Biochemist: The target is a bacterial phosphoglycolate phosphatase, with this sequence: MIKAVLFDFGGVIAEEGFREGLEAIARKNNLDATTFFFQVVDLINSTGYLTGKCGEQDFWESIRVATRVVGSDVNLRVEILSRFTIRLNMLKIVELIKSKGLTTGILSDQTNWLDEINNSHQFYQYFDYIFNSFKLGKSKSNPSLFTDVCEYLNLIPEEILFIDDNSYHILRANNVGYNTIYFTGYEDFISKLEAFLPLKESTG

The starting minibinder is: MLSAERRERILEALEEIIPEEDLSPAARYFFIMFNDFLEENGYDDGFEDLSEEEFEEGLREFVEYIRDMYNEAIR

Here is the predicted structure of the unmutated complex.
Amino acid sequence: MIKAVLFDFGGVIAEEGFREGLEAIARKNNLDATTFFFQVVDLINSTGYLTGKCGEQDFWESIRVATRVVGSDVNLRVEILSRFTIRLNMLKIVELIKSKGLTTGILSDQTNWLDEINNSHQFYQYFDYIFNSFKLGKSKSNPSLFTDVCEYLNLIPEEILFIDDNSYHILRANNVGYNTIYFTGYEDFISKLEAFLPLKESTG
Amino acid sequence: MLSAERRERILEALEEIIPEEDLSPAARYFFIMFNDFLEENGYDDGFEDLSEEEFEEGLREFVEYIRDMYNEAIR
């Protein structure tokens, strides 16, 4: 009996702009894009920025120390965040799920950037809960995150349906007892969602 | 310091994850990451003196580490 549906943000609710934004920053700074990508991923994790152990200012300073990147925090952030696009077809599905009396939420590995993207695109209103690794202090790489979410919702794992485009996140959620859909695209997702919820849209 | 032969094998293994056109310009950084990975994972002594078996095992583990990092990046 599903009572809540939780969605990953990037690659599910949104076209993620992280990689393209880092590529743009690398080009502007005459850096190799692949090298820069892995440096950034390392620093988001090793500084603790992903889980709120440091703030964005400390993160960007670590980037400037480790690379020759120049620019203000705001200018660098804009290169990344301006490239995110919300998938309107997914928001319609979230509305439909909510109209059936189910709890909706985002469960995302993000920093304060999720709030910033929402300031521009106003998608939070579609969800009852926003679970962000930055605020939770844990990411989806930690299996206990999925247990913590059950406690926040006052649900057992079998009452939750979790959608993510990362197979490792799906495996971890499954091991805790969640129902899951590995997201590979809209049509496949809709087909699999029908097994959990009657979603027939009126065509006429 | 890694031999030229072993550096080439590292790059060949990473081609499973990263297209060659993106991998080649970043090669030096991947060699640094490989050395750091080995040090952190119990290959403390004689990185240049790794047996063939140790190198193959370490490389296999490193490839999975890079795959996880590449796929689990902030979205």

Structural biologist: Nothing here is measured in a lab; the structures and the effect of each mutation are all computed predictions.

Biochemist: What does A73->T do, in the loop at the binder's C-terminus?

Structural biologist: It is predicted to impair binding. Alanine nestles against the target's F18, F37 and V41, whereas threonine keeps only V41. A branched, partly polar side chain probably fits this hydrophobic spot poorly.

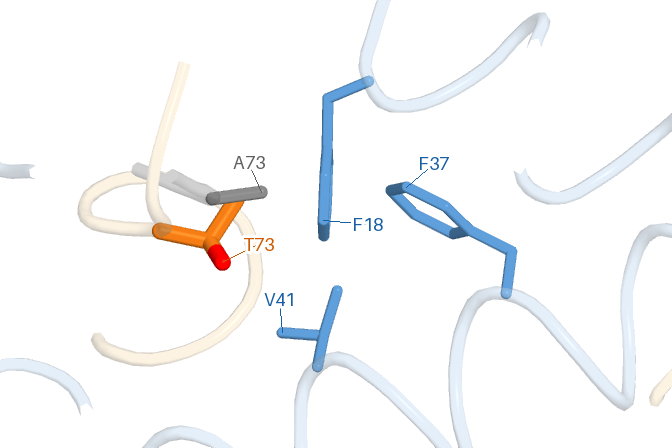
Binder mutation A73->T, with the old side chain in gray, the new one in orange, and target residues F18, F37 and V41 in blue. Here and below, any dashes link polar atoms that lie close in one sampled model; the discussion ignores those that don't recur across predictions.

Biochemist: And R75->W, at the tip of that tail?

Structural biologist: That variant comes out behind the starting design in the prediction. Arginine touches the target's G10, forms a salt bridge with D165 and has a backbone hydrogen bond to Q110. Tryptophan trades these for contact with the target's F18 and I44, which apparently cannot replace the polar anchoring.

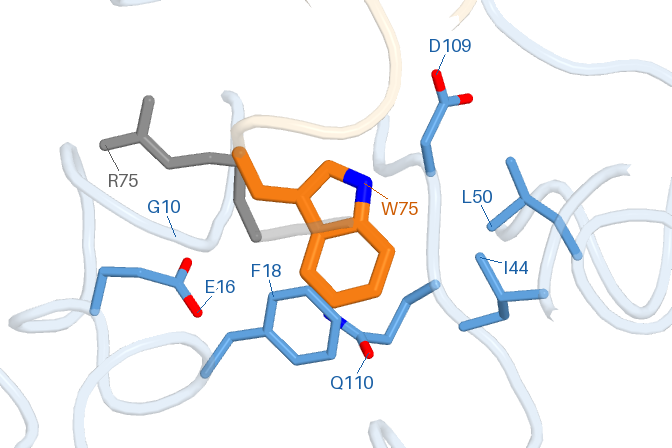
R75->W amid target residues including G10, F18, I44 and Q110.

Biochemist: What about a nonpolar replacement for the tail's alanine, A73->I?

Structural biologist: It is predicted to be deleterious. Like threonine, isoleucine keeps the target's V41 but loses F18 and F37. Since polar and nonpolar replacements fare alike, bulk or branching is the likelier problem.

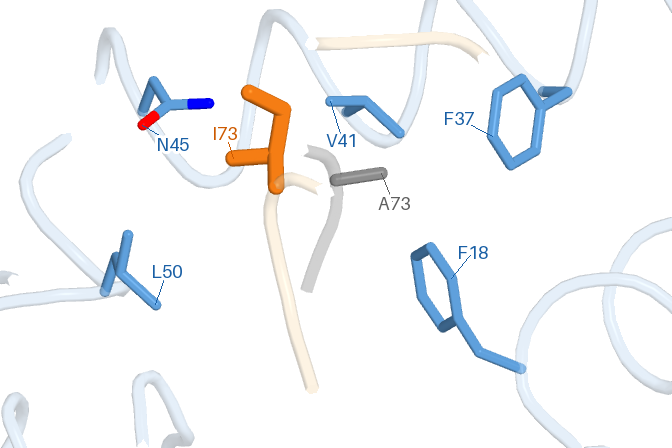
A73->I with target residues including F18, F37 and V41.

Biochemist: How does A26->I fare, in the loop before the binder's third helix?

Structural biologist: It gives a large predicted loss. Alanine lies against the target's T34 and T35, and with isoleucine the binder can no longer be placed reliably. Crowding is plausible, but there are no trustworthy new contacts to inspect.

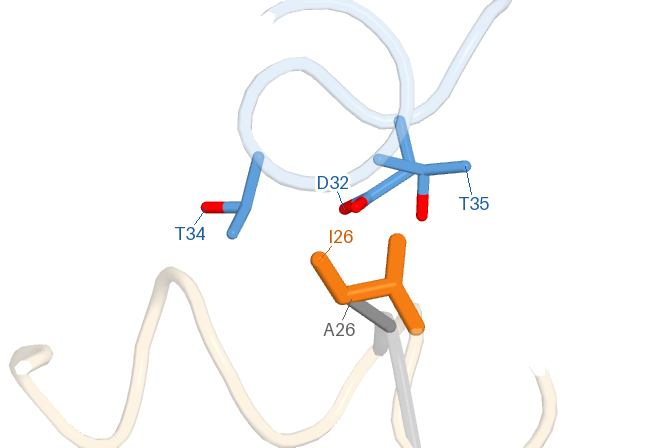
A26->I, overlaid on the earlier design's pose, near target D32, T34 and T35.

Biochemist: And the smaller A26->V?

Structural biologist: This too is predicted to diminish binding sharply, and again the binding arrangement is uncertain. Even valine may be too wide for the space beside the target's T34 and T35. The starting design remains the running best.

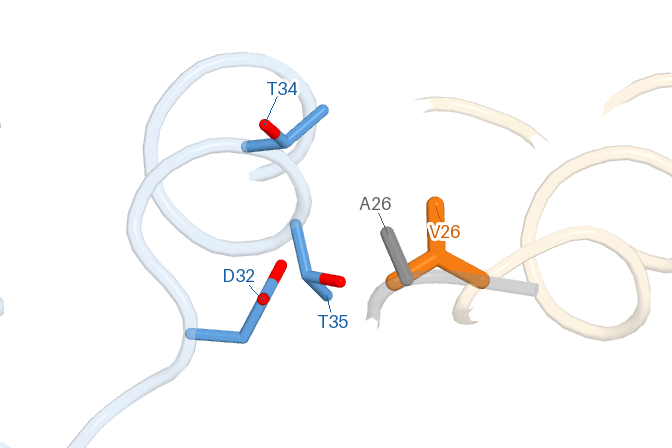
A26->V beside target D32, T34 and T35.

Biochemist: What happens with Y29->F, within the third helix?

Structural biologist: It is predicted to improve binding, and it joins the running best. Both rings rest against the target's T35, F38 and Q39, so the local contacts don't explain the gain. Elsewhere, binder N71 picks up target Y168, while binder A26 loses target T35. Removing the hydroxyl may spare the cost of partly burying a polar group.

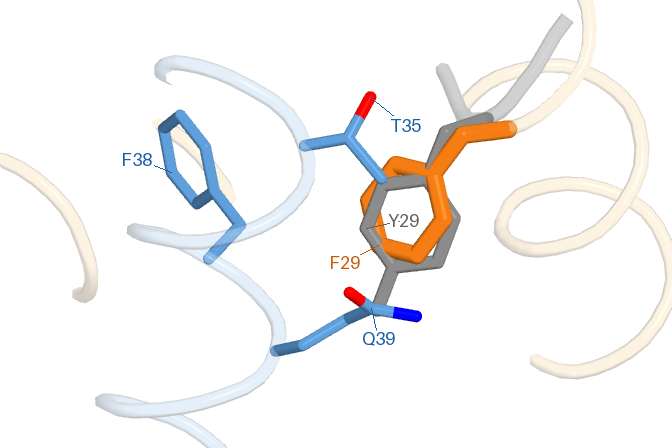
Y29->F with target T35, F38 and Q39.

Biochemist: On that background, what does M69->Q do in the fourth helix?

Structural biologist: The variant falls far behind in the prediction. Glutamine reaches the same target residues as methionine, F38 and V41, but its amide presumably suits those greasy side chains poorly. Binder E72 also loses target Y168, and binder R75 loses target E16 and Q110.

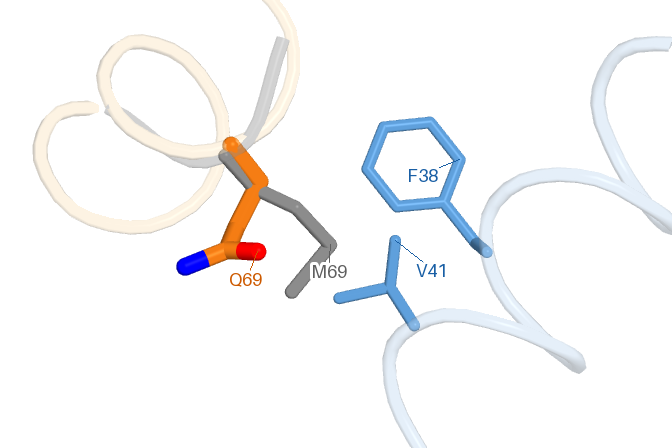
M69->Q near target F38 and V41, with the old binder overlaid on the new pose.

Biochemist: And E20->I, in the second helix?

Structural biologist: That is predicted to be neutral. Neither side chain makes lasting contact with the target, which probably explains why losing the charge matters so little. The running best keeps E20.

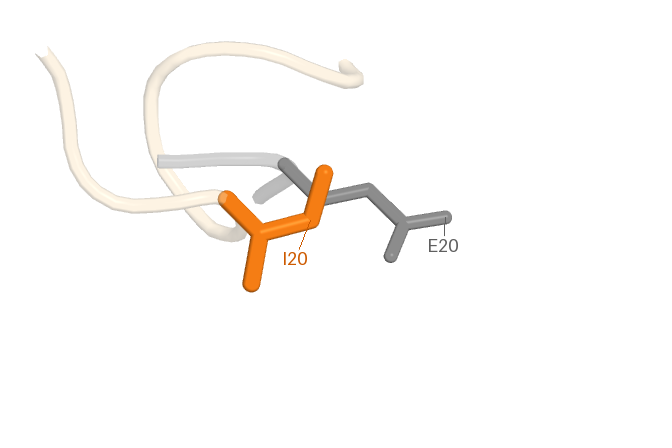
E20->I, with no target residue near enough to show.

Biochemist: What does the loop mutation A26->S give?

Structural biologist: A predicted loss. In the running best, alanine touches only the target's T34. Serine keeps that contact and adds hydrogen bonds to the target's D32 and T35, including the T35 backbone. Those bonds may not repay the cost of stripping water from a hydroxyl in a tight space.

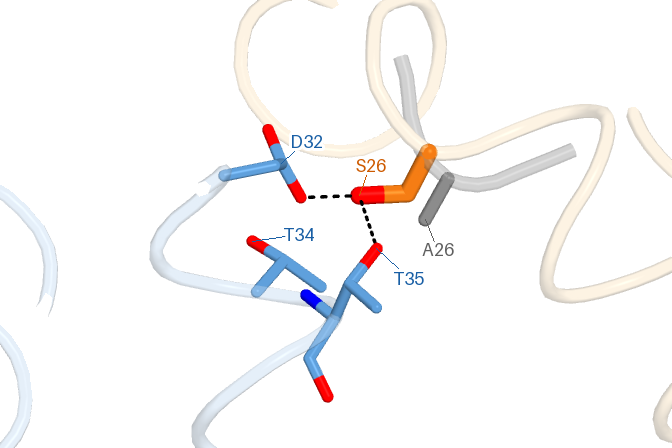
A26->S with target D32, T34 and T35.

Biochemist: How about I74->Q, in the tail?

Structural biologist: It is predicted to impair binding severely. Isoleucine sits among the target's F18, L50 and Q110, while the glutamine variant finds no dependable placement. That suggests this position serves as a hydrophobic anchor.

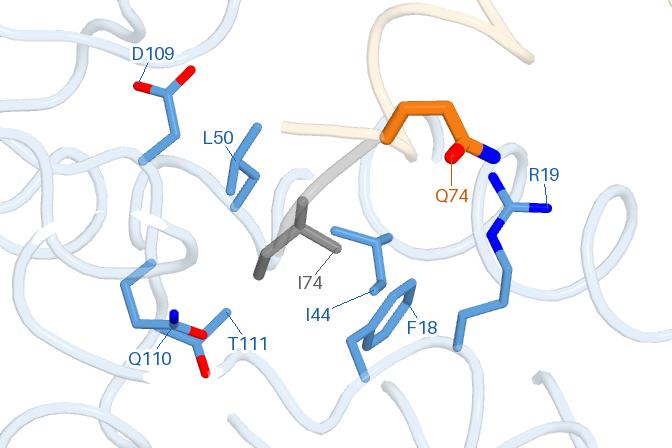
I74->Q, overlaid on the earlier design's pose, among target residues including F18, I44, L50 and Q110.

Biochemist: And next door, R75->H?

Structural biologist: Histidine comes out behind in the prediction. Arginine contacts the target's G10, E16 and Q110 and pairs with D165, but histidine only grazes G10, G11, E16 and D165. Shorter and mostly uncharged, it seems unable to replace the salt bridge, much like tryptophan.

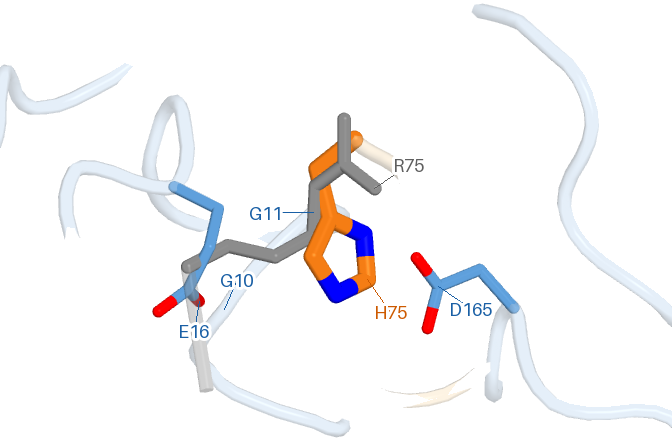
R75->H near target G10, G11, E16 and D165, with the old binder overlaid on the new pose.

Biochemist: What is the effect of M33->R, in the third helix?

Structural biologist: It is predicted to boost binding. Methionine has no stable target contact in the running best, whereas arginine reaches the target's D42 and forms a salt bridge, a likely source of the gain. Binder D22 also gains a salt bridge to target R19, though some contacts with target T34 and T35 disappear. The running best now carries Y29->F and M33->R.

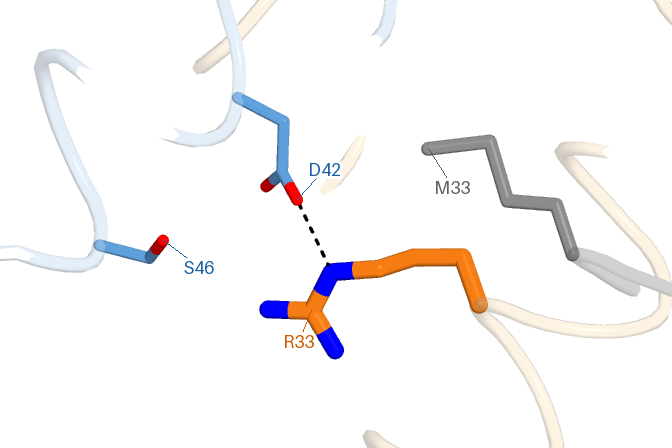
M33->R with target D42 and S46.

Biochemist: How does A26->S behave with that arginine present?

Structural biologist: Again it is predicted to be deleterious. Alanine now touches the target's T34 and F38; serine keeps F38 and hydrogen-bonds to T35, but gives up T34. On both backgrounds, this spot appears to prefer a small nonpolar side chain.

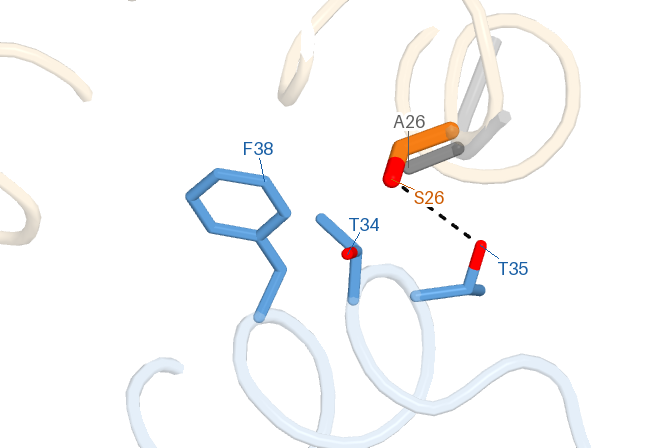
A26->S beside target T34, T35 and F38.

Biochemist: What about swapping isomers in the tail, I74->L?

Structural biologist: That is predicted to diminish binding. Isoleucine here contacts the target's F18, I44, L50 and Q110, and leucine retains only F18 and I44. Binder R75 also loses its salt bridge to target D165, so isoleucine's shape may help position its neighbor.

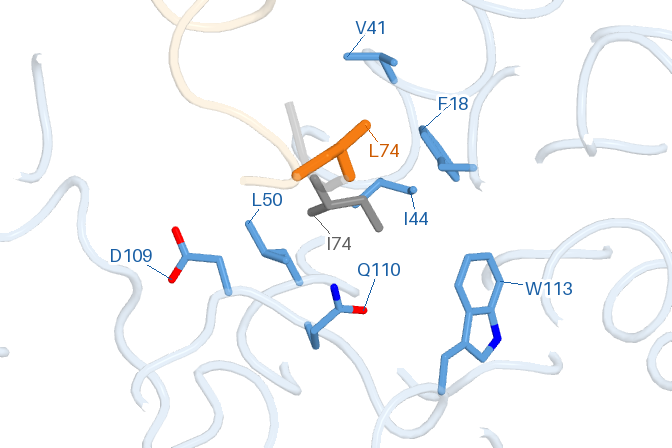
I74->L among target residues including F18, I44, L50 and Q110.

Biochemist: And F29->Y, putting the hydroxyl back on the third helix?

Structural biologist: The predicted loss is large. Phenylalanine lies against the target's F38, Q39 and D42. Tyrosine keeps F38 and Q39, adds T35 and hydrogen-bonds to D42, but binder M69, I74 and R75 lose target F38, L50 and E16, respectively. Accommodating the hydroxyl may shift the binder at the expense of packing elsewhere.

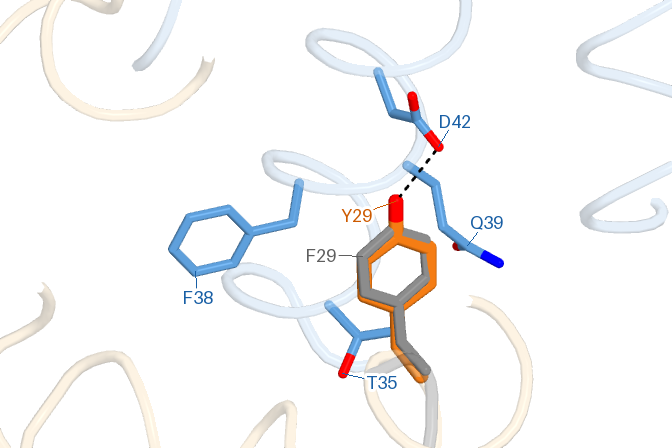
F29->Y with target T35, F38, Q39 and D42.

Biochemist: What does I18->P do, in the loop before the second helix?

Structural biologist: It is predicted to be strongly deleterious. Isoleucine leans on the target's F38, which proline hardly reaches. Binder D22 also loses its salt bridge to target R19 and its contacts with T34 and F38, suggesting that proline's rigid ring displaces the adjoining helix.

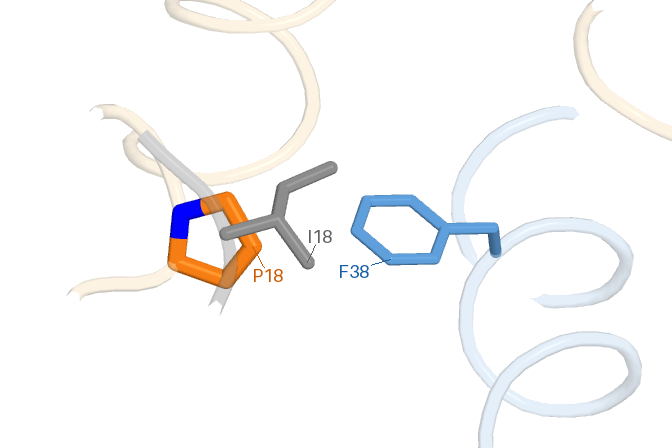
I18->P near target F38, with the old binder overlaid on the new pose.

Biochemist: Which design is best overall?

Structural biologist: The one carrying Y29->F and M33->R, which comes out far ahead of the start in the prediction: MLSAERRERILEALEEIIPEEDLSPAARFFFIRFNDFLEENGYDDGFEDLSEEEFEEGLREFVEYIRDMYNEAIR

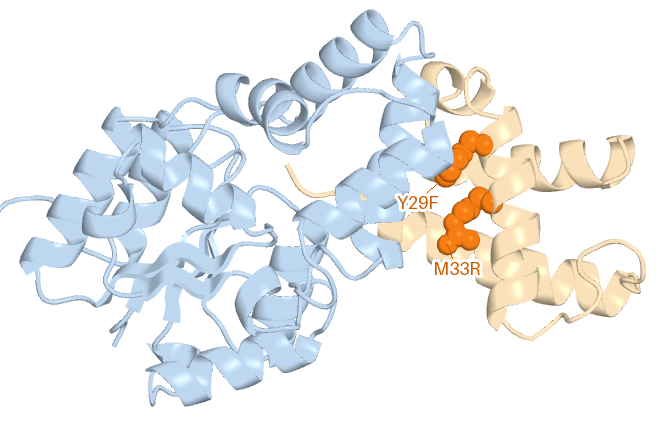
The whole final complex, with the target in pale blue, the binder in pale orange, and the side chains from Y29->F and M33->R as orange spheres.

Biochemist: So what does this target want from a binder?

Structural biologist: The predictions favor nonpolar packing around the target's F38 and V41, supplied by binder I18, F29 and M69, with F30 and Y70 also in contact but untested. They favor alanine at binder positions 26 and 73, and isoleucine at 74 against the target's F18, I44 and L50. Complementary charges flank this packing: binder R33 pairs with target D42, and binder R75 with target D165. Binder D22 and E72, also untested, pair with target R19 and R172.

On the binder, the predictions argue against branched side chains at 26 or 73, glutamine at 69 or 74, leucine at 74, proline at 18, and aromatic replacements for R75. They also disfavor hydroxyls at 26 and 29, even where these add hydrogen bonds.